# Side-chain swaps in a nanobody directed at Ecm15p

The site addressed on Ecm15p (ExtraCellular Mutant) from Desulfurella poses a problem of shape more than charge. It presents aliphatic side chains and prolines spread over strands, loops and a helix, with some exposed backbone and an arginine as polar handles. A binder, here a nanobody (VHH), has to cover the nonpolar surface without leaving those polar groups unsatisfied. All structures and changes in binding described here are computed, not measured.

Target sequence: MAVCGITVIPIGTSSPSVSACIAKVVSLIKESSFKVMPTPIGTAIEGELEEILKLIPKVRDTIYSEGLNRVVMNVYIDERNDKQLTLKGKMESLENKLGGKV

Starting nanobody: QVQLVESGGGLVQAGGSLRLSCAASGFTYGILLMGWYRQAPGKQRELVAAIIIGGRLDYADFVKGRFTISRGNAKNTVYLQMNSLSVEDTAVYYCATFGSDGETWIPYYYWGQGTQVTVSS

This is the structural model for those sequences.
Amino acid sequence: MAVCGITVIPIGTSSPSVSACIAKVVSLIKESSFKVMPTPIGTAIEGELEEILKLIPKVRDTIYSEGLNRVVMNVYIDERNDKQLTLKGKMESLENKLGGKV
Amino acid sequence: QVQLVESGGGLVQAGGSLRLSCAASGFTYGILLMGWYRQAPGKQRELVAAIIIGGRLDYADFVKGRFTISRGNAKNTVYLQMNSLSVEDTAVYYCATFGSDGETWIPYYYWGQGTQVTVSS
């Protein structure tokens, strides 16, 4: 089990179609079987790494299907083989270090 | 309430230089991409140069080393230094940002009003 962050930056020739494809990408990710947490700078995803990686080409295809020819994606991957990582556990760890709920 | 303030366009002779500037405000979270697009008459808007989250610089192939994008001293300020200009560089140049203003959950592209660059022969 991994916790991943995916930031998707479409590179477009027209501002209206670029905005529309972001919503479609977020919908694609939210409709997956993964536990997800959308954020203003990307989407956090919890699941098996190999299955999460299969999502990346689908995001690319969604962007291209909207008529764009380029996308930049940043993928952050956090995995341990001695413990299961969860999105909830990462938020609880942050809250403990900040001395309270965020 | 996102605001993009552009300056630095104008008329220049071929071979000359211009420096465009853009200051962005109204973003609550980090800006994922900040840079410049251009649009010549009858053409689609195209990326010229950008600074992408993580510090990566990205340039269109037609730049061919003539333009340099950089950050200014003020936060969320970007410059485009354009050297060795040719008539093919004549276009409206738009400051572009991809980020969230805090009212939406999803980042969007925001655009300046554009500044005209005209290169005379």

Residues are numbered sequentially along each chain, not by an antibody scheme. In the starting model, CDR1 lies over target T7, I9, P40 and I41, CDR2 meets target R70 and V72, and CDR3 stretches from target P10 across the helix bearing I22 to P40. Framework residues lie against the target loop around G12. Each variant carries one swap and is compared with the template, meaning the best design so far.

## 1. G102S

Binder G102, in CDR3, has no persistent contact with the target. Modeled with serine there, the nanobody appears to bind better, and this variant becomes the template.

S102 also stays clear of the target. Elsewhere, binder I53 settles against target I41, while binder I106 and Y109 lose their packing against target I22 and P10, respectively. Serine is less flexible than glycine and may steady the loop, although the contacts themselves do not explain the gain.

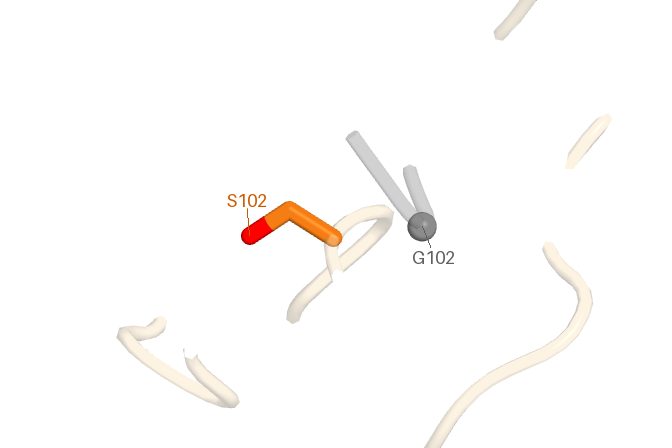
G102S, with no target residue near enough to draw; close-ups show the old side chain in gray, the new one in orange and target residues in blue. Each close-up shows one of several predicted models, with close polar atoms joined by dashes; the text counts only contacts that most of the models share.

## 2. R56I

Binder R56, in CDR2, only grazes target V72, and in the starting model it lies near the like-charged target R70. The predicted effect of replacing it with isoleucine is detrimental, so the template is kept.

I56 finds no lasting partner, and packing is lost between binder L47 and target I11 and between binder I53 and target I41. Any relief of charge repulsion seems to be outweighed, perhaps because a β-branched residue shifts CDR2.

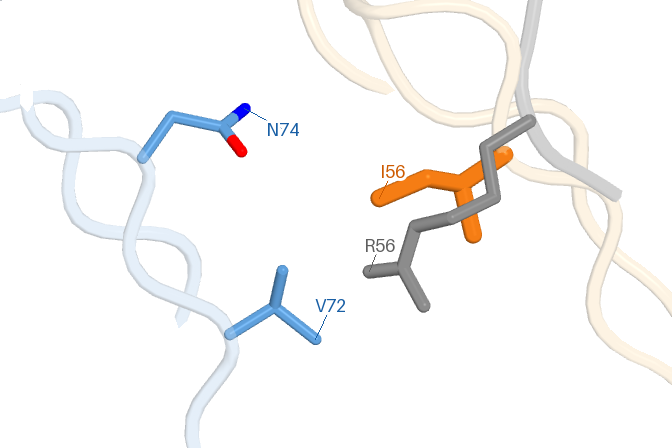
R56I, shown with target V72 and N74.

## 3. I53V

Binder I53, in CDR2, rests against target I41, and valine shortens it by one carbon. Assessed for binding, the variant is predicted to hold the target about as strongly as the template, which stays in place.

V53 gives up that packing and merely brushes target I9 and N74. The contact between this position and target I41 therefore seems to contribute little.

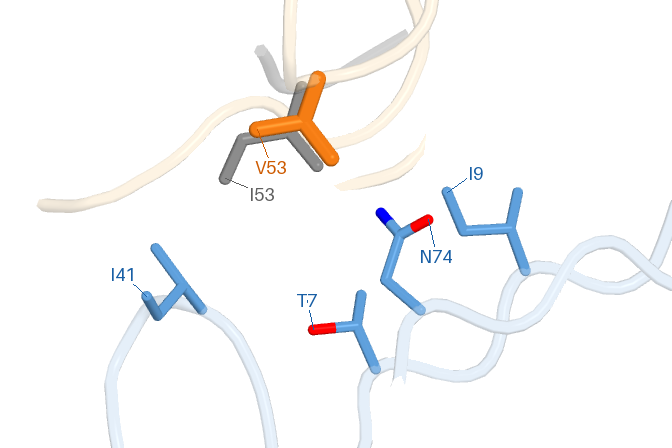
I53V, shown with target T7, I9, I41 and N74.

## 4. I53H

The same isoleucine, lying on target I41, now gives way to histidine. The computed outlook for binding is neutral, and the swap is not adopted.

H53 keeps the contact with target I41. That a polar ring does about as well as an aliphatic chain suggests a partly exposed, permissive position.

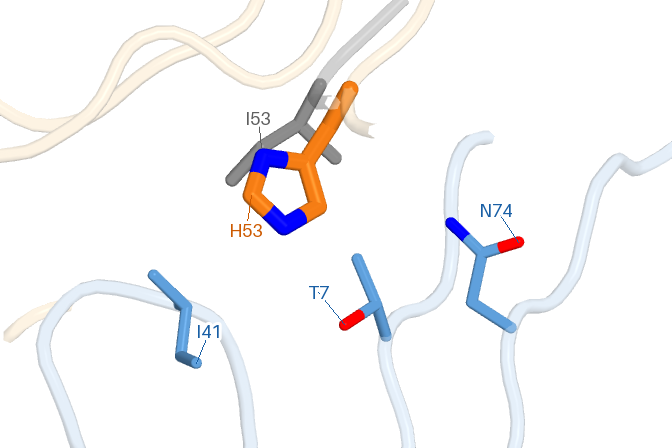
I53H, shown with target T7, I41 and N74.

## 5. F98V

Binder F98, in CDR3, sets its ring against target I9, P10 and I22, where strand and helix meet. With valine there, the variant behaves in the prediction as a severely compromised binder and is discarded.

No reliable bound arrangement emerges, so new contacts cannot be assigned. Valine is probably too short to span strand and helix, which would leave a gap in the middle of the nonpolar interface.

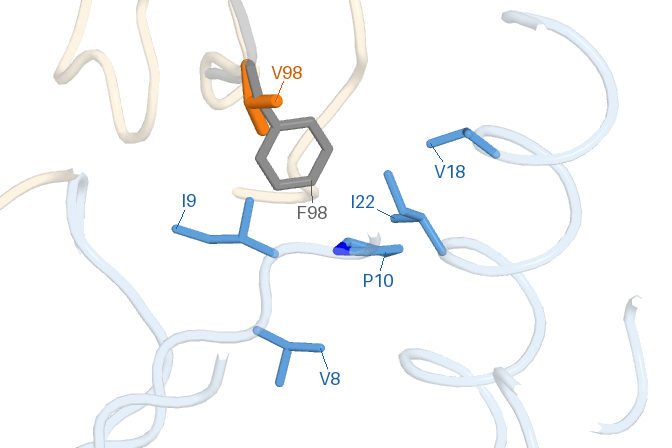
F98V, shown with target V8, I9, P10, V18 and I22.

## 6. L33P

This swap puts proline at binder L33, a CDR1 residue that leans on target I9. The computed verdict is strongly destabilizing for binding, and the template is unchanged.

The variant cannot be placed on the target with any confidence. Proline lacks both the reach of leucine and a backbone NH, so it may remove the contact and also distort the strand leading out of CDR1.

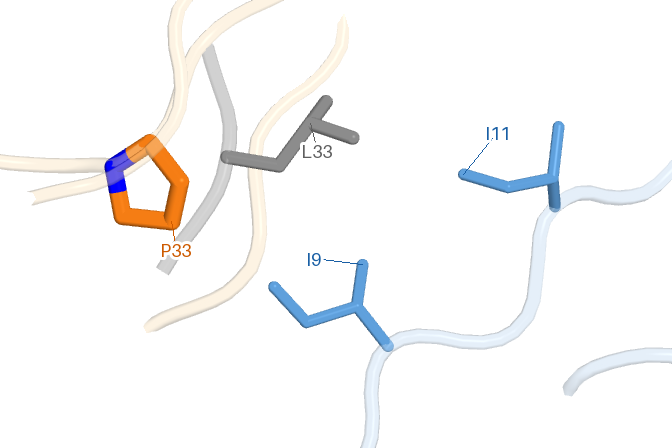
L33P, laid onto the earlier design's pose, with target I9 and I11.

## 7. W105Y

Binder W105, in CDR3, covers target P38, T39 and P40. The swap modeled here is to tyrosine, and it appears to enhance binding. The new template is G102S+W105Y.

Y105 covers the same residues. Aromatic faces pair well with proline rings, and a single ring may fit this stretch more comfortably than the bulkier indole, though the unchanged contacts leave the cause open.

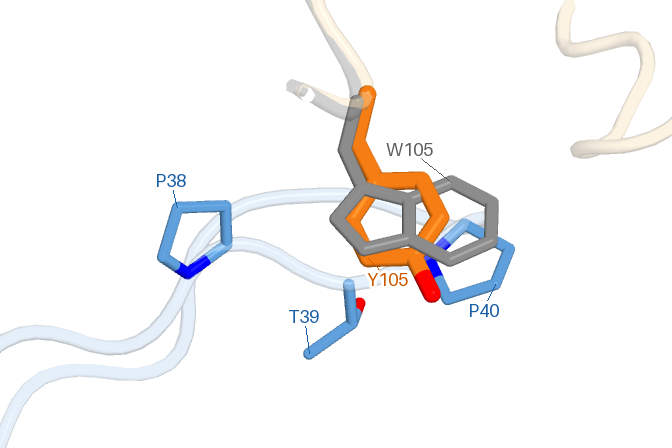
W105Y, shown with target P38, T39 and P40.

## 8. P107M

Binder P107, in CDR3, makes only glancing contact with target I22. The effect of methionine here is predicted to be unfavorable, and proline is retained.

M107 reaches target P40, yet the added contact brings no net benefit. The likely explanation is that proline restrains the CDR3 backbone in a useful shape, which a flexible residue does not maintain.

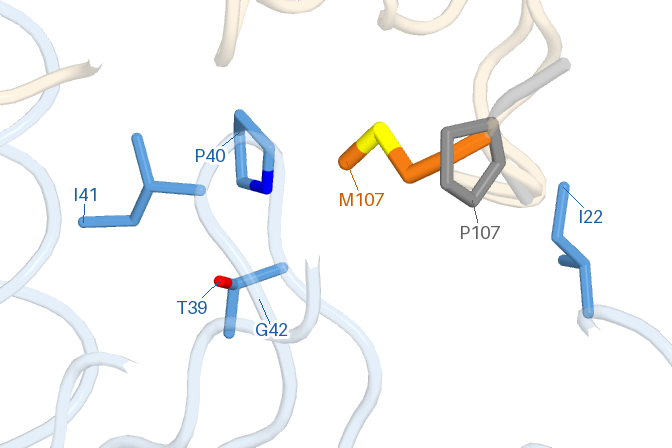
P107M, shown with target I22, T39, P40, I41 and G42.

## 9. L32F

Binder L32, in CDR1, nestles among target T7, I9 and I41. When the phenylalanine variant is assessed, its predicted binding is weaker than the template's, so leucine stays.

F32 keeps these partners and adds target P40. A rigid, larger ring may crowd a space that leucine already fills, so that it touches more of the target while fitting less well.

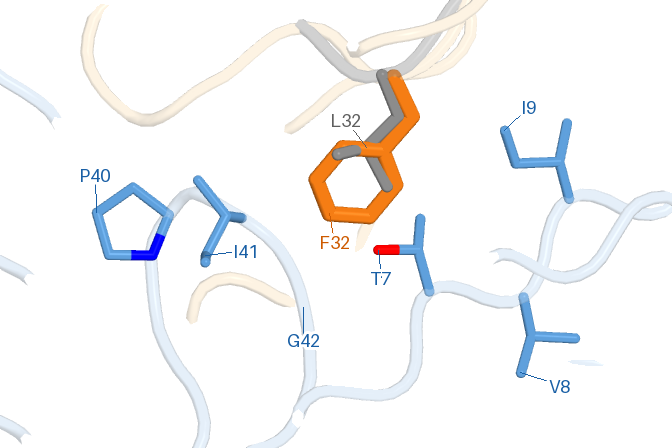
L32F, shown with target T7, V8, I9, P40, I41 and G42.

## 10. I53L

Binder I53, against target I41, is exchanged for its isomer leucine. The modeled outlook is for essentially unchanged binding, and the template stands.

L53 contacts target T7 as well as I41, and binder Y37 gains a hydrogen bond to the backbone of target G12. Taken with valine and histidine, this result suggests that the exact shape of binder residue 53 matters little.

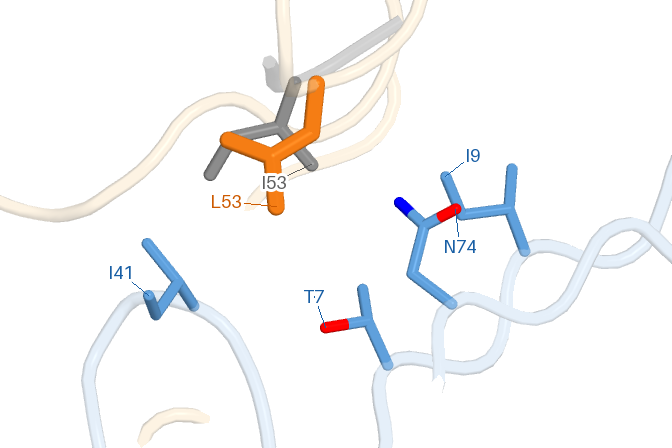
I53L, shown with target T7, I9, I41 and N74.

## 11. I106M

In the template, binder I106 of CDR3 lightly touches I22 and V26 on the target helix. The methionine variant behaves as a much poorer binder in the calculation and is set aside.

M106 presses more closely on both residues. Binder Y29 gains packing against target P40, and binder Y37 and S100 form hydrogen bonds to the backbone of target G12 and P40, respectively, while binder I53 leaves target I41. These mostly added contacts do not account for so large a loss. One possibility is that compact, β-branched isoleucine supports the loop's shape.

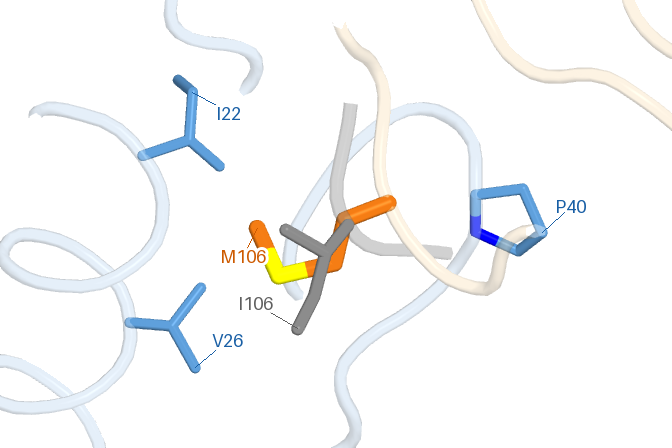
I106M, shown with target I22, V26 and P40.

## 12. Y108F

Binder Y108, in CDR3, skims target S19, and phenylalanine removes its hydroxyl. The predicted verdict is neutral for binding, so the swap is not carried forward.

F108 meets target S19 just as lightly, which suggests that the hydroxyl is dispensable. Binder Y29 and W111 pick up contacts with target P40 and S14, respectively, and binder Y37 bonds to the backbone of target G12, all without evident benefit.

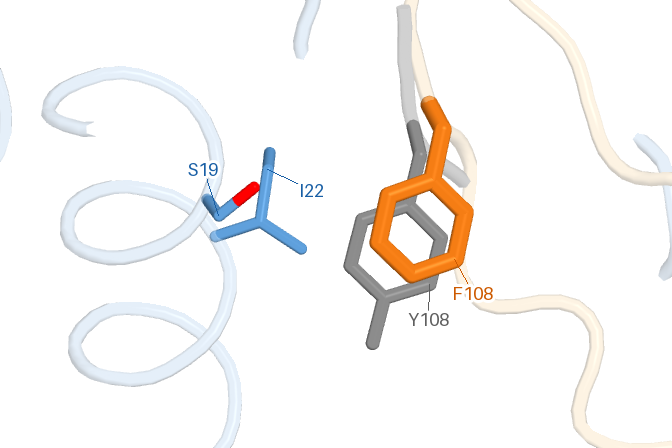
Y108F, shown with target S19 and I22.

## 13. Y29N

Binder Y29, in CDR1, touches target P40 in the starting model but has no stable partner in the template. Asparagine is modeled in its place and appears to leave binding unaffected. Tyrosine is kept.

N29 lies against target P40, binder R45 and W111 meet target S14, and the hydrogen bond from binder Y37 to target G12 appears again. An aromatic ring seems unnecessary at this edge of the interface.

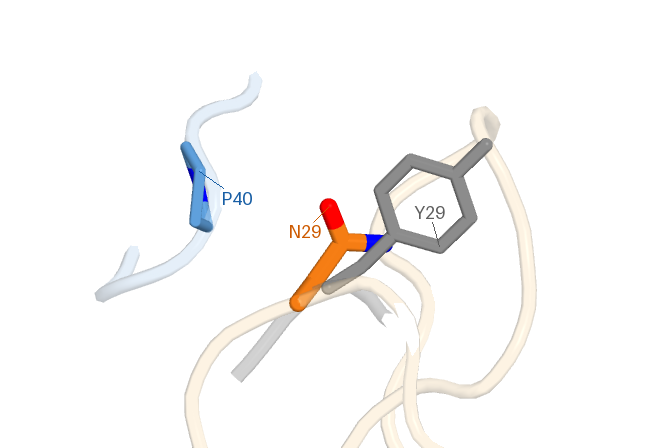
Y29N, shown with target P40.

## 14. P107A

Binder P107, just within reach of target I22, is now replaced by alanine. The computed effect on binding is detrimental, and the template does not change.

A107 makes the same faint contact, and binder Y37 gains its bond to target G12. Since both a small and a long replacement fare worse, the loss of proline's backbone constraint is a more plausible cause than side-chain size.

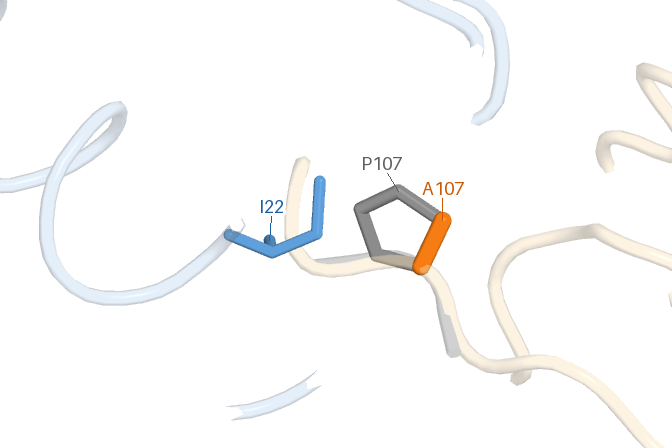
P107A, shown with target I22.

## 15. Y105F

Binder Y105 lies across target P38, T39 and P40, and this swap deletes its hydroxyl. On assessment, the variant is expected to bind about as strongly as the template, which keeps tyrosine.

F105 has the same partners. The earlier gain over tryptophan thus probably reflects ring size or shape and owes little to hydrogen bonding.

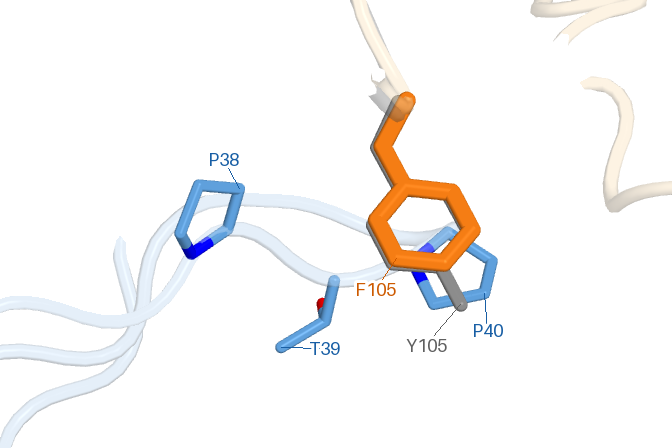
Y105F, shown with target P38, T39 and P40.

## 16. T28L

Binder T28, in CDR1, makes no sustained contact with the target. With leucine there, the predicted binding outlook is positive, and the template becomes T28L+G102S+W105Y.

L28 does not engage the target either. Binder Y37 gains the hydrogen bond to target G12, and binder I52 loses its packing against target V72. That bond also appears in neutral and poorer variants, so it is a weak explanation. An indirect effect on CDR1 conformation is possible.

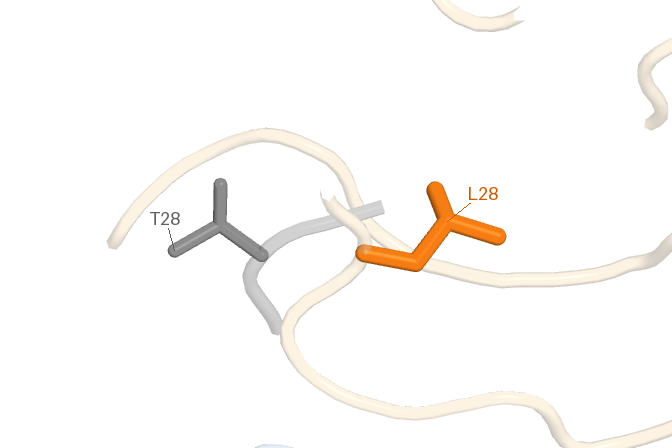
T28L, with no target residue near enough to draw.

## 17. I31T

Binder I31, also in CDR1, lacks a consistent target partner. The threonine variant behaves in the model as a binder equivalent to the template and is not adopted.

T31 likewise forms no lasting contact, while binder Q44 comes to rest on target T13. A side chain that buries little against the target can presumably become more polar at little cost.

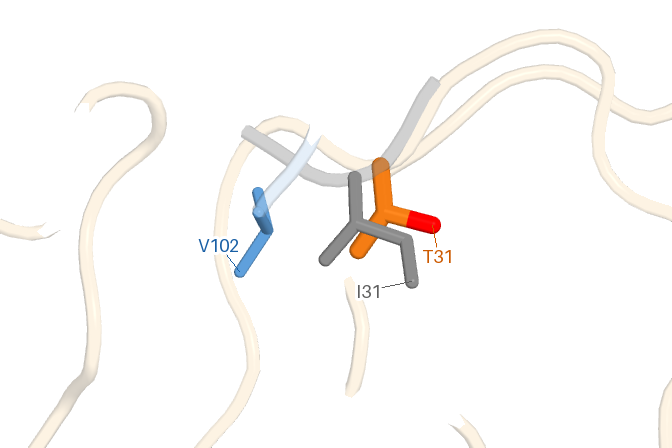
I31T, shown with target V102.

## 18. T104D

Binder T104, in CDR3, sits at the fringe of target P38, and aspartate introduces a negative charge there. The verdict from modeling is neutral for binding, leaving the template as it is.

D104 remains marginal to target P38. Binder Q44 gains contact with target T13, and binder Y37 loses its bond to target G12. The carboxylate probably stays in solvent, where it neither pairs with a charge nor pays for burial.

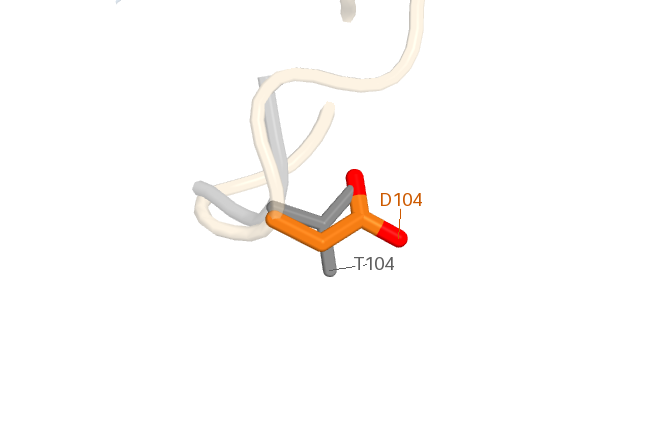
T104D, with no target residue near enough to draw.

## The final design and what the target favors

The best design is T28L+G102S+W105Y. It is predicted to bind far better than the starting nanobody, although its modeled interface is only moderately certain.

Final sequence: QVQLVESGGGLVQAGGSLRLSCAASGFLYGILLMGWYRQAPGKQRELVAAIIIGGRLDYADFVKGRFTISRGNAKNTVYLQMNSLSVEDTAVYYCATFGSDSETYIPYYYWGQGTQVTVSS

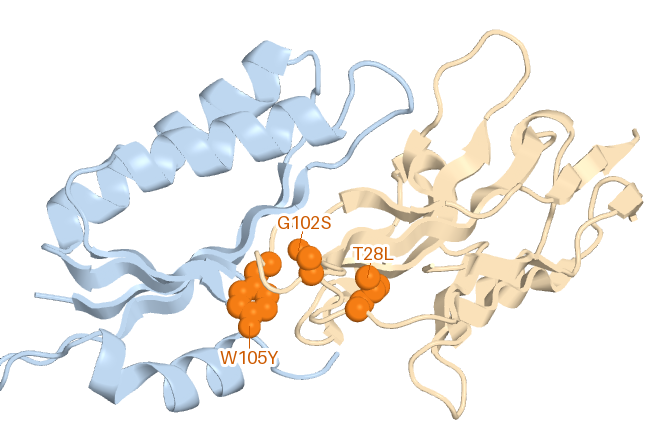
The final complex, with the target in pale blue, the binder in pale orange and the side chains that differ from the start as orange spheres.

The predictions favor a closely fitted nonpolar center around target I9. On the binder, this means leucines at 32 and 33, and phenylalanine at 98 reaching across to target P10 and I22. A single aromatic ring at binder position 105, either tyrosine or phenylalanine, suits target P38 to P40. Binder I106 and P107 are favored despite their slight contacts, possibly because they shape CDR3, and binder L28 and S102 help without steadily touching the target.

Around this center, the final model has binder D58 in a salt bridge with target R70, and binder Y37 and Y109 hydrogen bonded to the backbone of target G12 and P10, respectively. Binder L47 rests on target I11, and binder R71 on target V102. None of these binder residues is swapped, so their importance is untested. Binder positions 29, 31, 53, 104 and 108 tolerate the swaps tried without improving.

The predictions argue against shrinking binder F98 to valine, putting proline at 33 or placing methionine at 106, which bring the largest losses. They also disfavor phenylalanine at 32, isoleucine at 56 and the replacement of P107. On this surface they reward side chains that fit the existing space and appear to preserve loop shape, whereas added contact alone is a poor guide.